The target is a bacterial DUF4258 domain-containing protein.

Target sequence: MIISFIDKQSHSKGEIYTIKIGERTLRVLFLHHAIERIKKWGIKEEMVVETLILPEEVIIGHRNRYIAHRRYGDHIVRAVYEYEGELPVLLTVYFPYADRYFKGGGVYEDKIFKGI

Starting binder sequence: EPSLRELARRFRGVSLEEALRLLRTDPEFRAFVREIEEELRRVGRREFVRRYPQLAFPAAFFAGAAAQ

Folding the sequences together gives this model.
Amino acid sequence: MIISFIDKQSHSKGEIYTIKIGERTLRVLFLHHAIERIKKWGIKEEMVVETLILPEEVIIGHRNRYIAHRRYGDHIVRAVYEYEGELPVLLTVYFPYADRYFKGGGVYEDKIFKGI
Amino acid sequence: EPSLRELARRFRGVSLEEALRLLRTDPEFRAFVREIEEELRRVGRREFVRRYPQLAFPAAFFAGAAAQ
């Protein structure tokens, strides 16, 4: 496994994880809602992290919100995130069929998208 | 020399495992990572995320590791 969660710090809105990937580390705040959805839908945490770091597609939402997509079979991981200063924040995640949401890769603007 | 946006397009969709392999083996991928770090340093994170939304989390990952 090339991803390991090496530290977890409680936060009022969720958990701040320190994630080691190879020789590199990353800190991300996972909101409580995102943690619950990952558990509920059985989404592999490695797929969530991979989608955030190496998305096939990013949708730019309103002010400081983004959606990252990466395909896994006929599904995608759809991760909604933002920044709180320098800290990336995972708001929520979905694992839908790709044909509903995948636009073909690259960067898109979605002025209708308002968040979760 | 390809722009940062062109490099982002070339490496779009690589897996995390492949990205780590490319860091060891591919001068162009290493140059890509170096250019991310240099641009992030030059403009700062807020402006970088505005200019390169497709690289926002990659910048947090790549630059954060370099900054330790």
């Amino acid at each position: 496994m090339i991803i390991s969660f090496i530290d977890k710090q409680s936060h009022s809105k969720g958990e701040i994880y320190t994630i080691k990937i190879g020789e590199r580390t990353l800190r991300v705040l996972f909101l409580h809602h995102a943690i619950e959805r990952i558990k509920k839908w059985g989404i592999k945490e490695e797929m969530v992290v991979e989608t955030l770091i190496l998305p096939e597609e990013v949708i730019i939402g309103h002010r400081n919100r983004y959606i990252a997509h990466r395909r896994y079979g006929d599904h995608i991981v759809r991760a909604v995130y933002e920044y709180e200063g320098e800290l990336p924040v995972l708001l929520t995640v979905y694992f839908p069929y790709a044909d509903r949401y995948f636009k073909g890769g690259g960067v898109y603007e979605d002025k209708i998208f308002k968040g979760i | 020399e390809p722009s940062l946006r062109e490099l982002a397009r070339r490496f779009r969709g690589v897996s995390l495992e492949e990205a780590l392999r490319l860091l060891r083996t591919d001068p162009e991928f290493r140059a890509f990572v170096r250019e991310i770090e240099e641009e992030l340093r030059r403009v700062g994170r807020r402006e970088f995320v505005r200019r390169y939304p497709q690289l926002a989390f990659p910048a947090a990952f790549f630059a954060g590791a370099a900054a330790q």

All structures and effects on binding are computed predictions, presumably reasonable estimates but not measurements.

The first design makes the substitution F61Q in helix 5 of the starting binder, which is the reference until a better design replaces it. Binder F61 rests against target I21, R24 and I53. Carrying F61Q, the binder is predicted to attach much less firmly. Glutamine touches only target L26, while binder V14 loses target L54 and binder A56 loses its packing and backbone hydrogen bond with target Y83. A polar amide probably suits this largely nonpolar patch poorly.

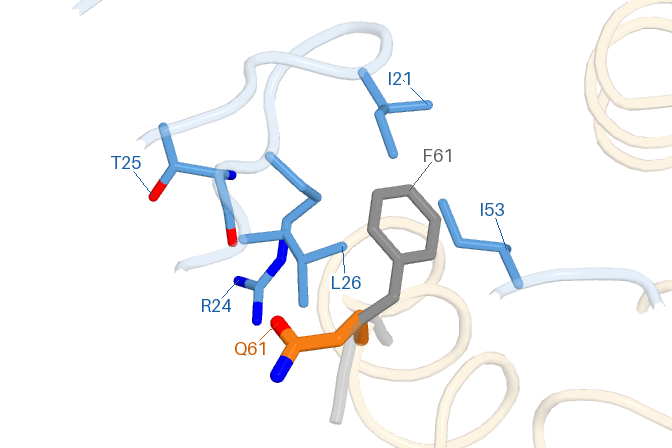
Binder F61Q near target I21, R24, L26 and I53, with the old side chain in gray, the new one in orange and target residues in blue. Here and below, any dashes link polar atoms that lie close in one sampled model; the text follows the consensus of the predictions, so the two can differ.

The next design is L16R+A65E. Binder L16, in helix 2, contacts target I3, I21, E50 and L54 and has a backbone hydrogen bond to E50; binder A65, in a loop, touches target R24. The resulting complex is predicted to be much looser than with the reference. The binder cannot be placed reliably, so its new contacts are unknown. A charge among the nonpolar neighbors of position 16 is a plausible cause, although the substitutions cannot be separated.

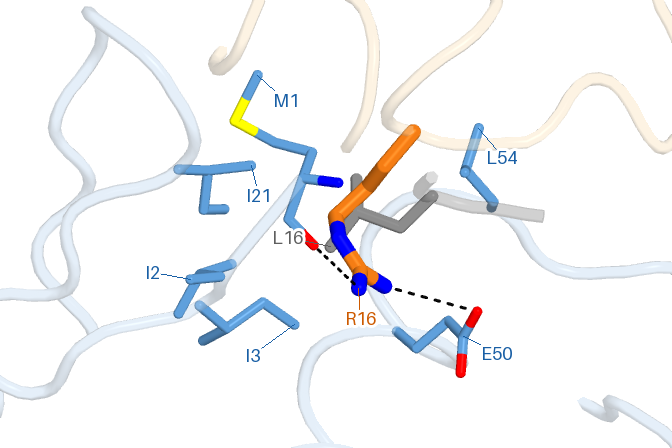
Binder L16R with target I2, I3, I21, E50 and L54.

F61V returns to the helix 5 phenylalanine that meets target I21, R24 and I53. Relative to the reference, predicted binding improves, and F61V is carried forward. Valine keeps these partners and adds target L26. Binder P53 gains target V58, although binder A56 parts from target Y83 and binder F57 from target V28. Taken with F61Q, this suggests that the site needs nonpolar character but accommodates a compact side chain better than a ring.

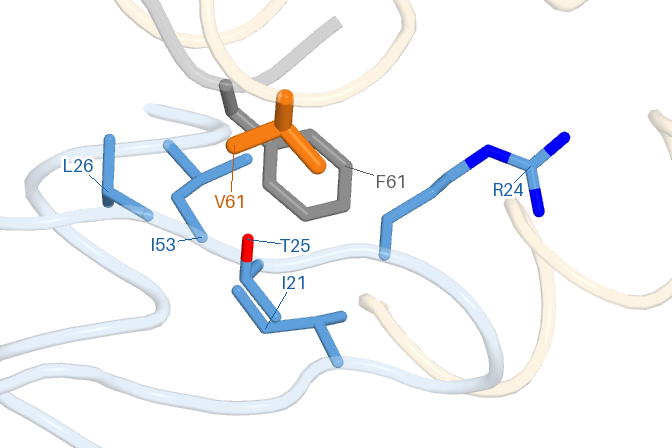
Binder F61V with target I21, R24, L26 and I53.

V14I enlarges a binder loop residue that lies against target L54 and forms a backbone hydrogen bond to target R70. The design is predicted to roughly match the reference and is not adopted. Isoleucine keeps the hydrogen bond but loses the L54 contact, and binder E17 leaves target I2. The backbone interaction may matter more here than side-chain packing.

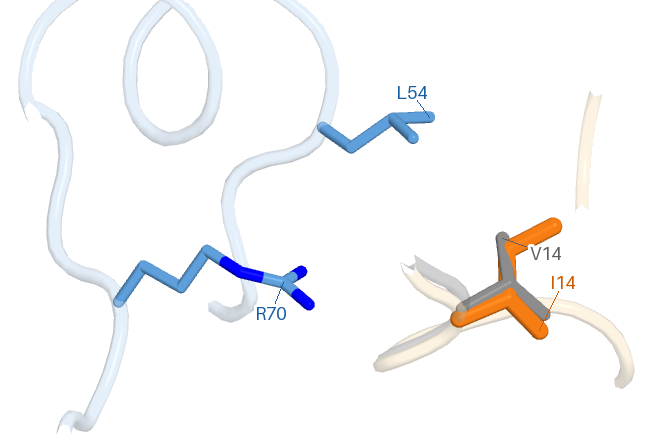
Binder V14I with target L54 and R70.

L16K+R45Y alters helices 2 and 4. In the reference, binder L16 sits among target I3, I21, E50, I53 and L54, while binder R45 touches target E86 and hydrogen-bonds to the backbone of target G85. With both substitutions, the binder is expected to attach far less firmly. No dependable binding arrangement emerges. Neither change is isolated, but the resemblance to L16R+A65E suggests that position 16 tolerates a positive charge poorly.

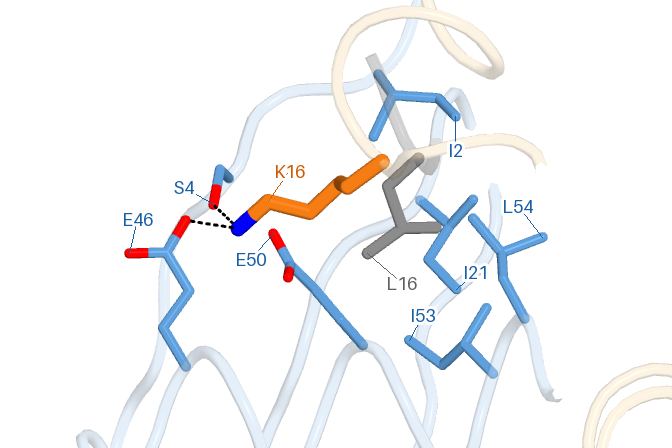
Binder L16K with target I21, E50, I53 and L54.

S15K replaces a binder loop serine that only grazes target E50, L54 and R70. The modelled complex is about as tight as with the reference, which is retained. Lysine remains at the fringe of the same residues and forms no salt bridge with E50, so its charge apparently contributes little.

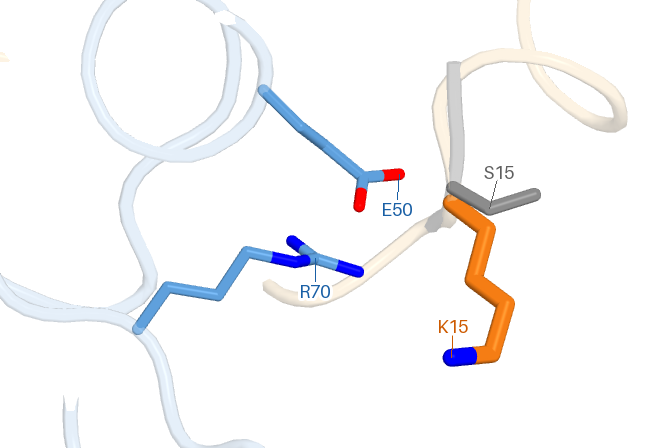
Binder S15K with target E50 and R70.

Q54L changes a helix 5 glutamine that leans on target V107. Predicted binding deteriorates sharply relative to the reference. The leucine touches target P55, E57, G106 and V107, while binder P53 loses target Y66. Wider contact is not necessarily better contact: leucine cannot hydrogen-bond to the nearby backbone and acidic groups, and it may disturb the seating of the adjacent binder proline.

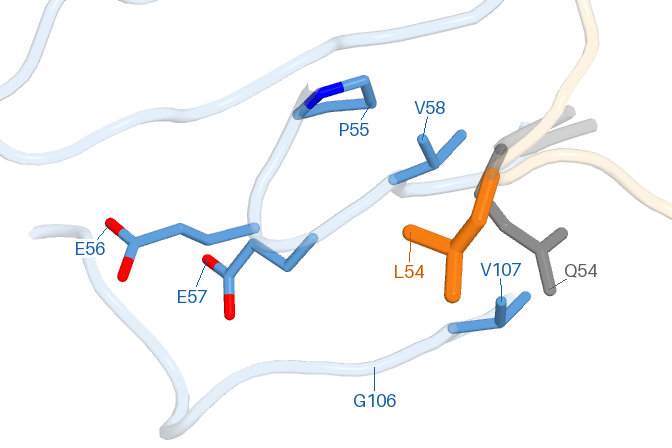
Binder Q54L with target P55, E57, G106 and V107.

R45F replaces the helix 4 arginine that contacts target E86 and hydrogen-bonds to the backbone of target G85. This design is predicted to outperform the reference and takes its place, so the reference now carries R45F+F61V. Phenylalanine gives up the hydrogen bond but lies against both target Y83 and E86. Packing a ring beside the tyrosine is probably worth more than the polar contact of a flexible arginine.

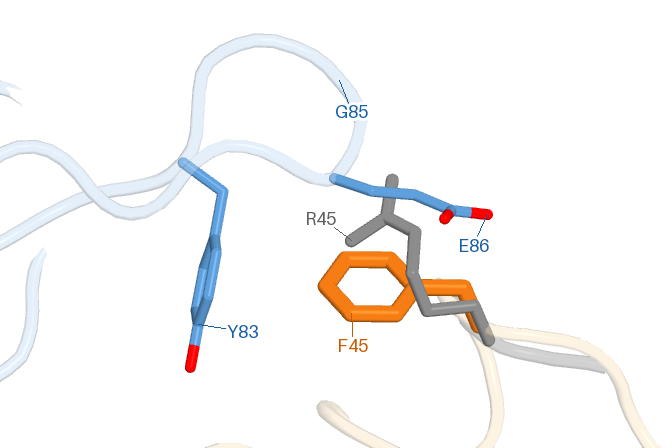
Binder R45F with target Y83, G85 and E86.

S15N+F57R pairs a loop substitution with one in helix 5. Binder S15 skims target E50, L54 and R70, whereas binder F57 nestles among target L26, L52, I53, Y81 and P88. Carrying both, the binder is predicted to attach less firmly. Asparagine stays peripheral. Arginine keeps target L52, I53 and P88 and gains packing and a hydrogen bond with target Y83, but loses L26 and Y81; binder V14 also loses target L54. Putting a charge into a hydrophobic pocket is the likelier cost, though S15N may contribute.

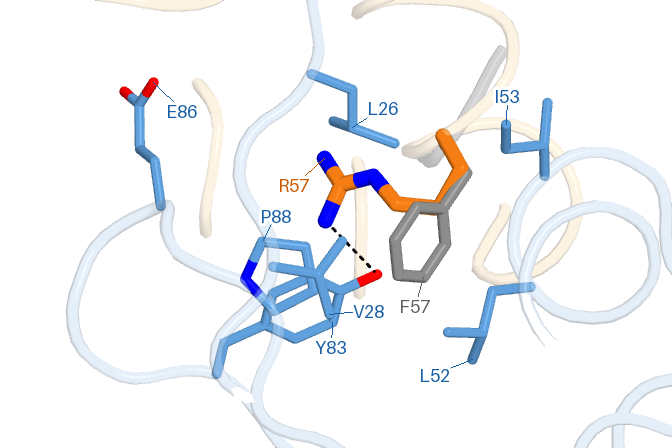
Binder F57R with target L26, L52, I53, Y83 and P88.

S15I changes only the loop serine at the edge of target E50, L54 and R70. The complex is expected to be much looser than with the reference. Isoleucine makes the same marginal contacts, which therefore do not explain the result. Since lysine is tolerated here, one possibility is that a β-branched side chain fits the loop's conformation poorly.

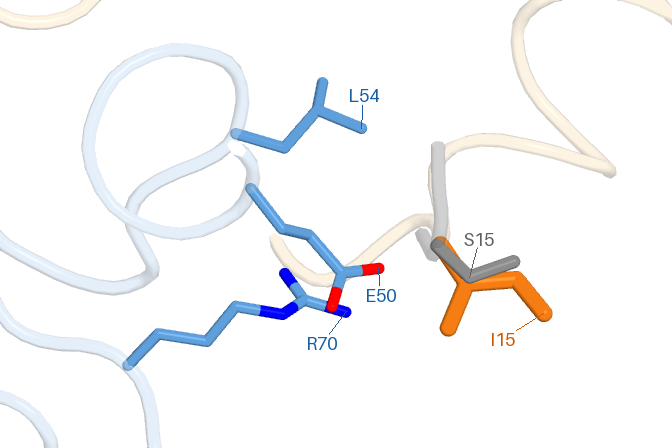
Binder S15I with target E50, L54 and R70.

R12N+P53V replaces a loop arginine that touches target E56 and G105 and a helix 5 proline that sits against target V58, I60, Y66 and V107. Relative to the reference, computed binding deteriorates. Asparagine contacts target E56 and hydrogen-bonds to its backbone but loses G105, while valine keeps the proline's partners. Binder Q54 trades target V107 for V58 and hydrogen-bonds to the backbone of target P55 and E56. The new bonds apparently fail to offset lost packing or the loss of proline's rigidity; either substitution could be responsible.

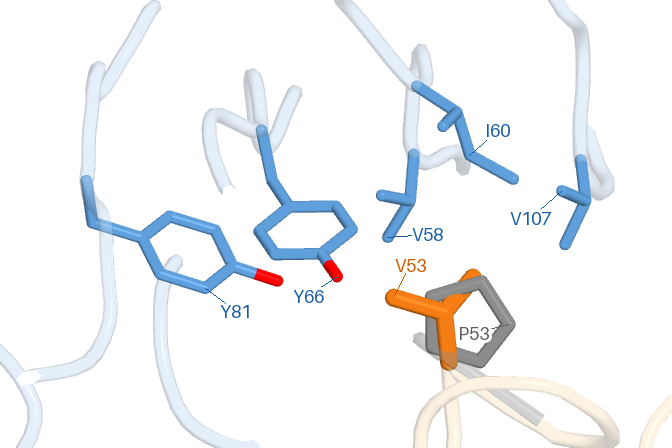
Binder P53V with target V58, I60, Y66 and V107.

V49F enlarges a helix 4 valine that meets target Y66 and Y83. The design is predicted to underperform the reference by a wide margin. Phenylalanine retains Y83 but loses Y66, and binder L20 picks up target G22. The ring is probably too large to sit against both tyrosines as valine does.

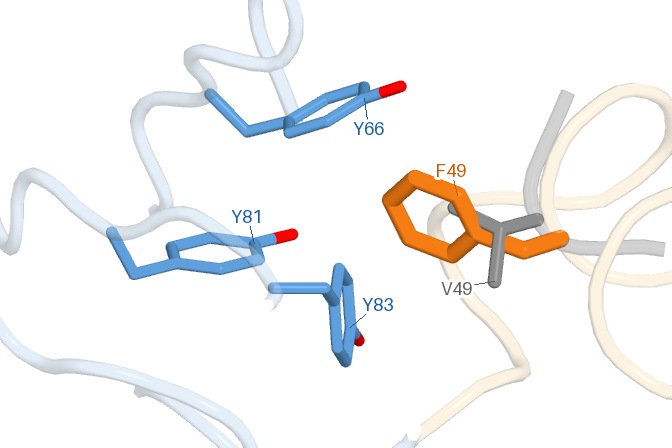
Binder V49F with target Y66, Y81 and Y83.

F62Y adds a hydroxyl to a helix 5 residue that just brushes target I53. With this substitution, the binder is expected to attach less firmly. Tyrosine finds no stable target contact. Binder F57 gains target V28 and a backbone hydrogen bond to target Y83 but loses target I53, and binder L20 gains target G22. Binder P53 and V61 lose target V58 and I21, respectively. The hydroxyl may act indirectly, by changing how helix 5 sits.

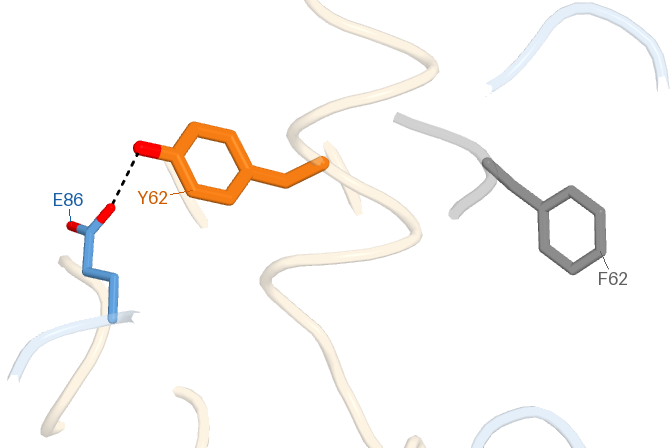
Binder F62Y with target E86, the previous binder superimposed on the new pose.

P53Y replaces the helix 5 proline that contacts target V58, I60, Y66 and V107. The predicted complex is far looser than with the reference. Tyrosine keeps only V107, and the binder shifts on the target: binder R12, Q54 and V61 lose target G105, V107 and I21, respectively. The site appears too confined for a large aromatic side chain.

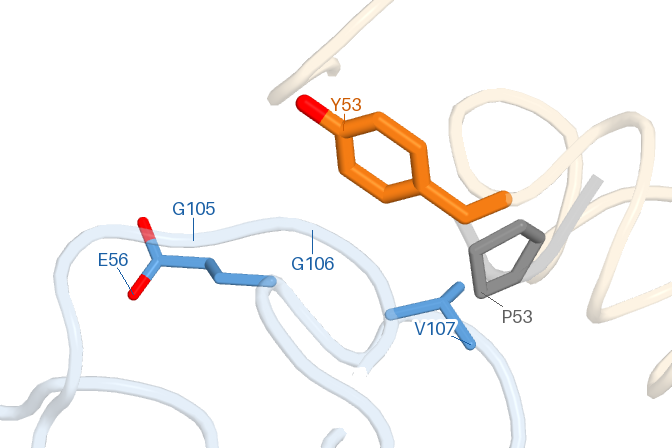
Binder P53Y with target E56, G105, G106 and V107, the previous binder superimposed on the new pose.

V14I+P58T alters the loop valine that contacts target L54 and R70 and a helix 5 proline that rests on target I53. Relative to the reference, predicted binding improves, and both substitutions are carried forward. Binder I14 again keeps the backbone hydrogen bond to R70 without the L54 contact. Binder T58 hydrogen-bonds to the backbone of target I53, and binder L16 loses a contact with target I2. Because V14I alone is neutral on an earlier reference, the new hydrogen bond is a plausible source of the gain, although P58T is not tested alone.

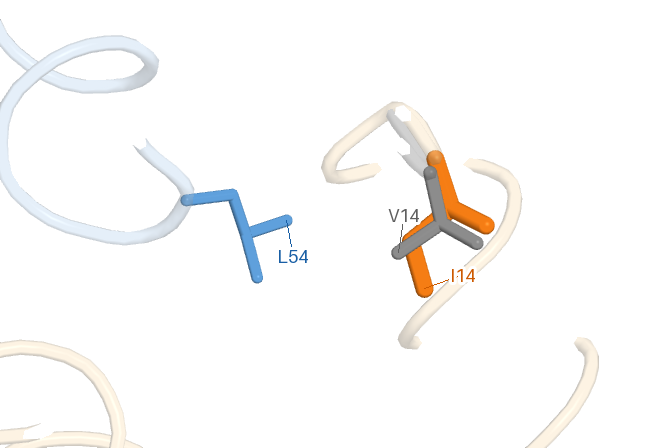
Binder V14I with target L54.

L23D replaces a helix 2 leucine that scarcely reaches target R24. The design is predicted to perform about as well as the reference and is not adopted. Aspartate forms a salt bridge with R24, but the cost of stripping water from both charges may cancel the benefit.

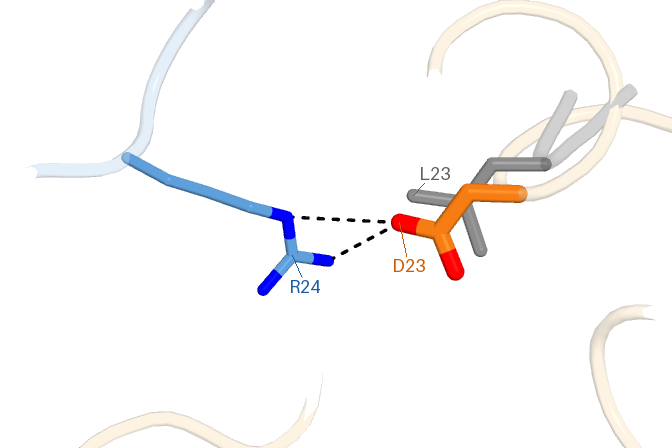
Binder L23D with target R24.

A66G removes the methyl group of a loop residue near the binder's C terminus that has no persistent target contact. Carrying A66G, the binder is predicted to attach with about equal firmness, and the reference stands. Glycine likewise makes no lasting contact, although binder A65 now touches target R24. Position 66 probably lies too far from the interface to matter much.

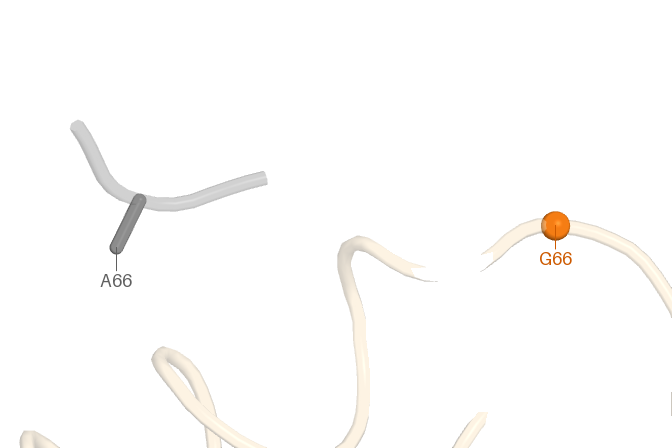
Binder A66G, the previous binder superimposed on the new pose, with no target residue near enough to draw.

The best design overall carries V14I+R45F+P58T+F61V. Its interface is modelled with confidence, and it is predicted to bind far better than the starting binder.

Final binder sequence: EPSLRELARRFRGISLEEALRLLRTDPEFRAFVREIEEELRRVGFREFVRRYPQLAFTAAVFAGAAAQ

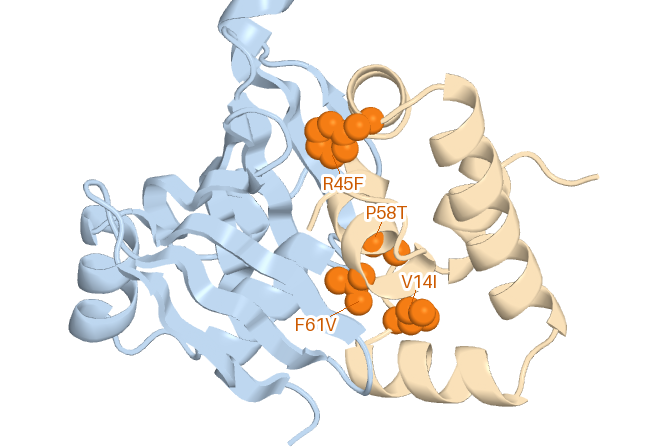
The final complex, with the target in pale blue, the binder in pale orange and side chains that differ from the start as orange spheres.

For this target, the predictions favor a mainly nonpolar interface with closely matched side-chain sizes. Binder helix 5 supplies much of it: a compact P53 against target V58, I60, Y66 and V107, a polar Q54 beside target V107, an aromatic F57 among target L26, L52, I53, Y81 and P88, and a small hydrophobic V61 against target I21, R24, L26 and I53. Helix 4 does best with phenylalanine at 45, beside target Y83 and E86, and valine at 49, against target Y66 and Y83. In helix 2, leucines 16 and 20 cover the patch around target I2, I3 and I21. Hydrogen bonds involving the backbone complete the interface, linking binder G13 and I14 to target R70, binder L16 to target E50, binder T58 to target I53 and binder F62 to target R24.

The predictions disfavor large rings at binder positions 49 and 53, glutamine at 61, leucine at 54, isoleucine at 15 and tyrosine at 62. Positive charge at 16 or 57 also appears unfavorable, though that evidence comes only from paired substitutions. Peripheral charges at 15 or 23 bring no predicted gain, even where a salt bridge forms.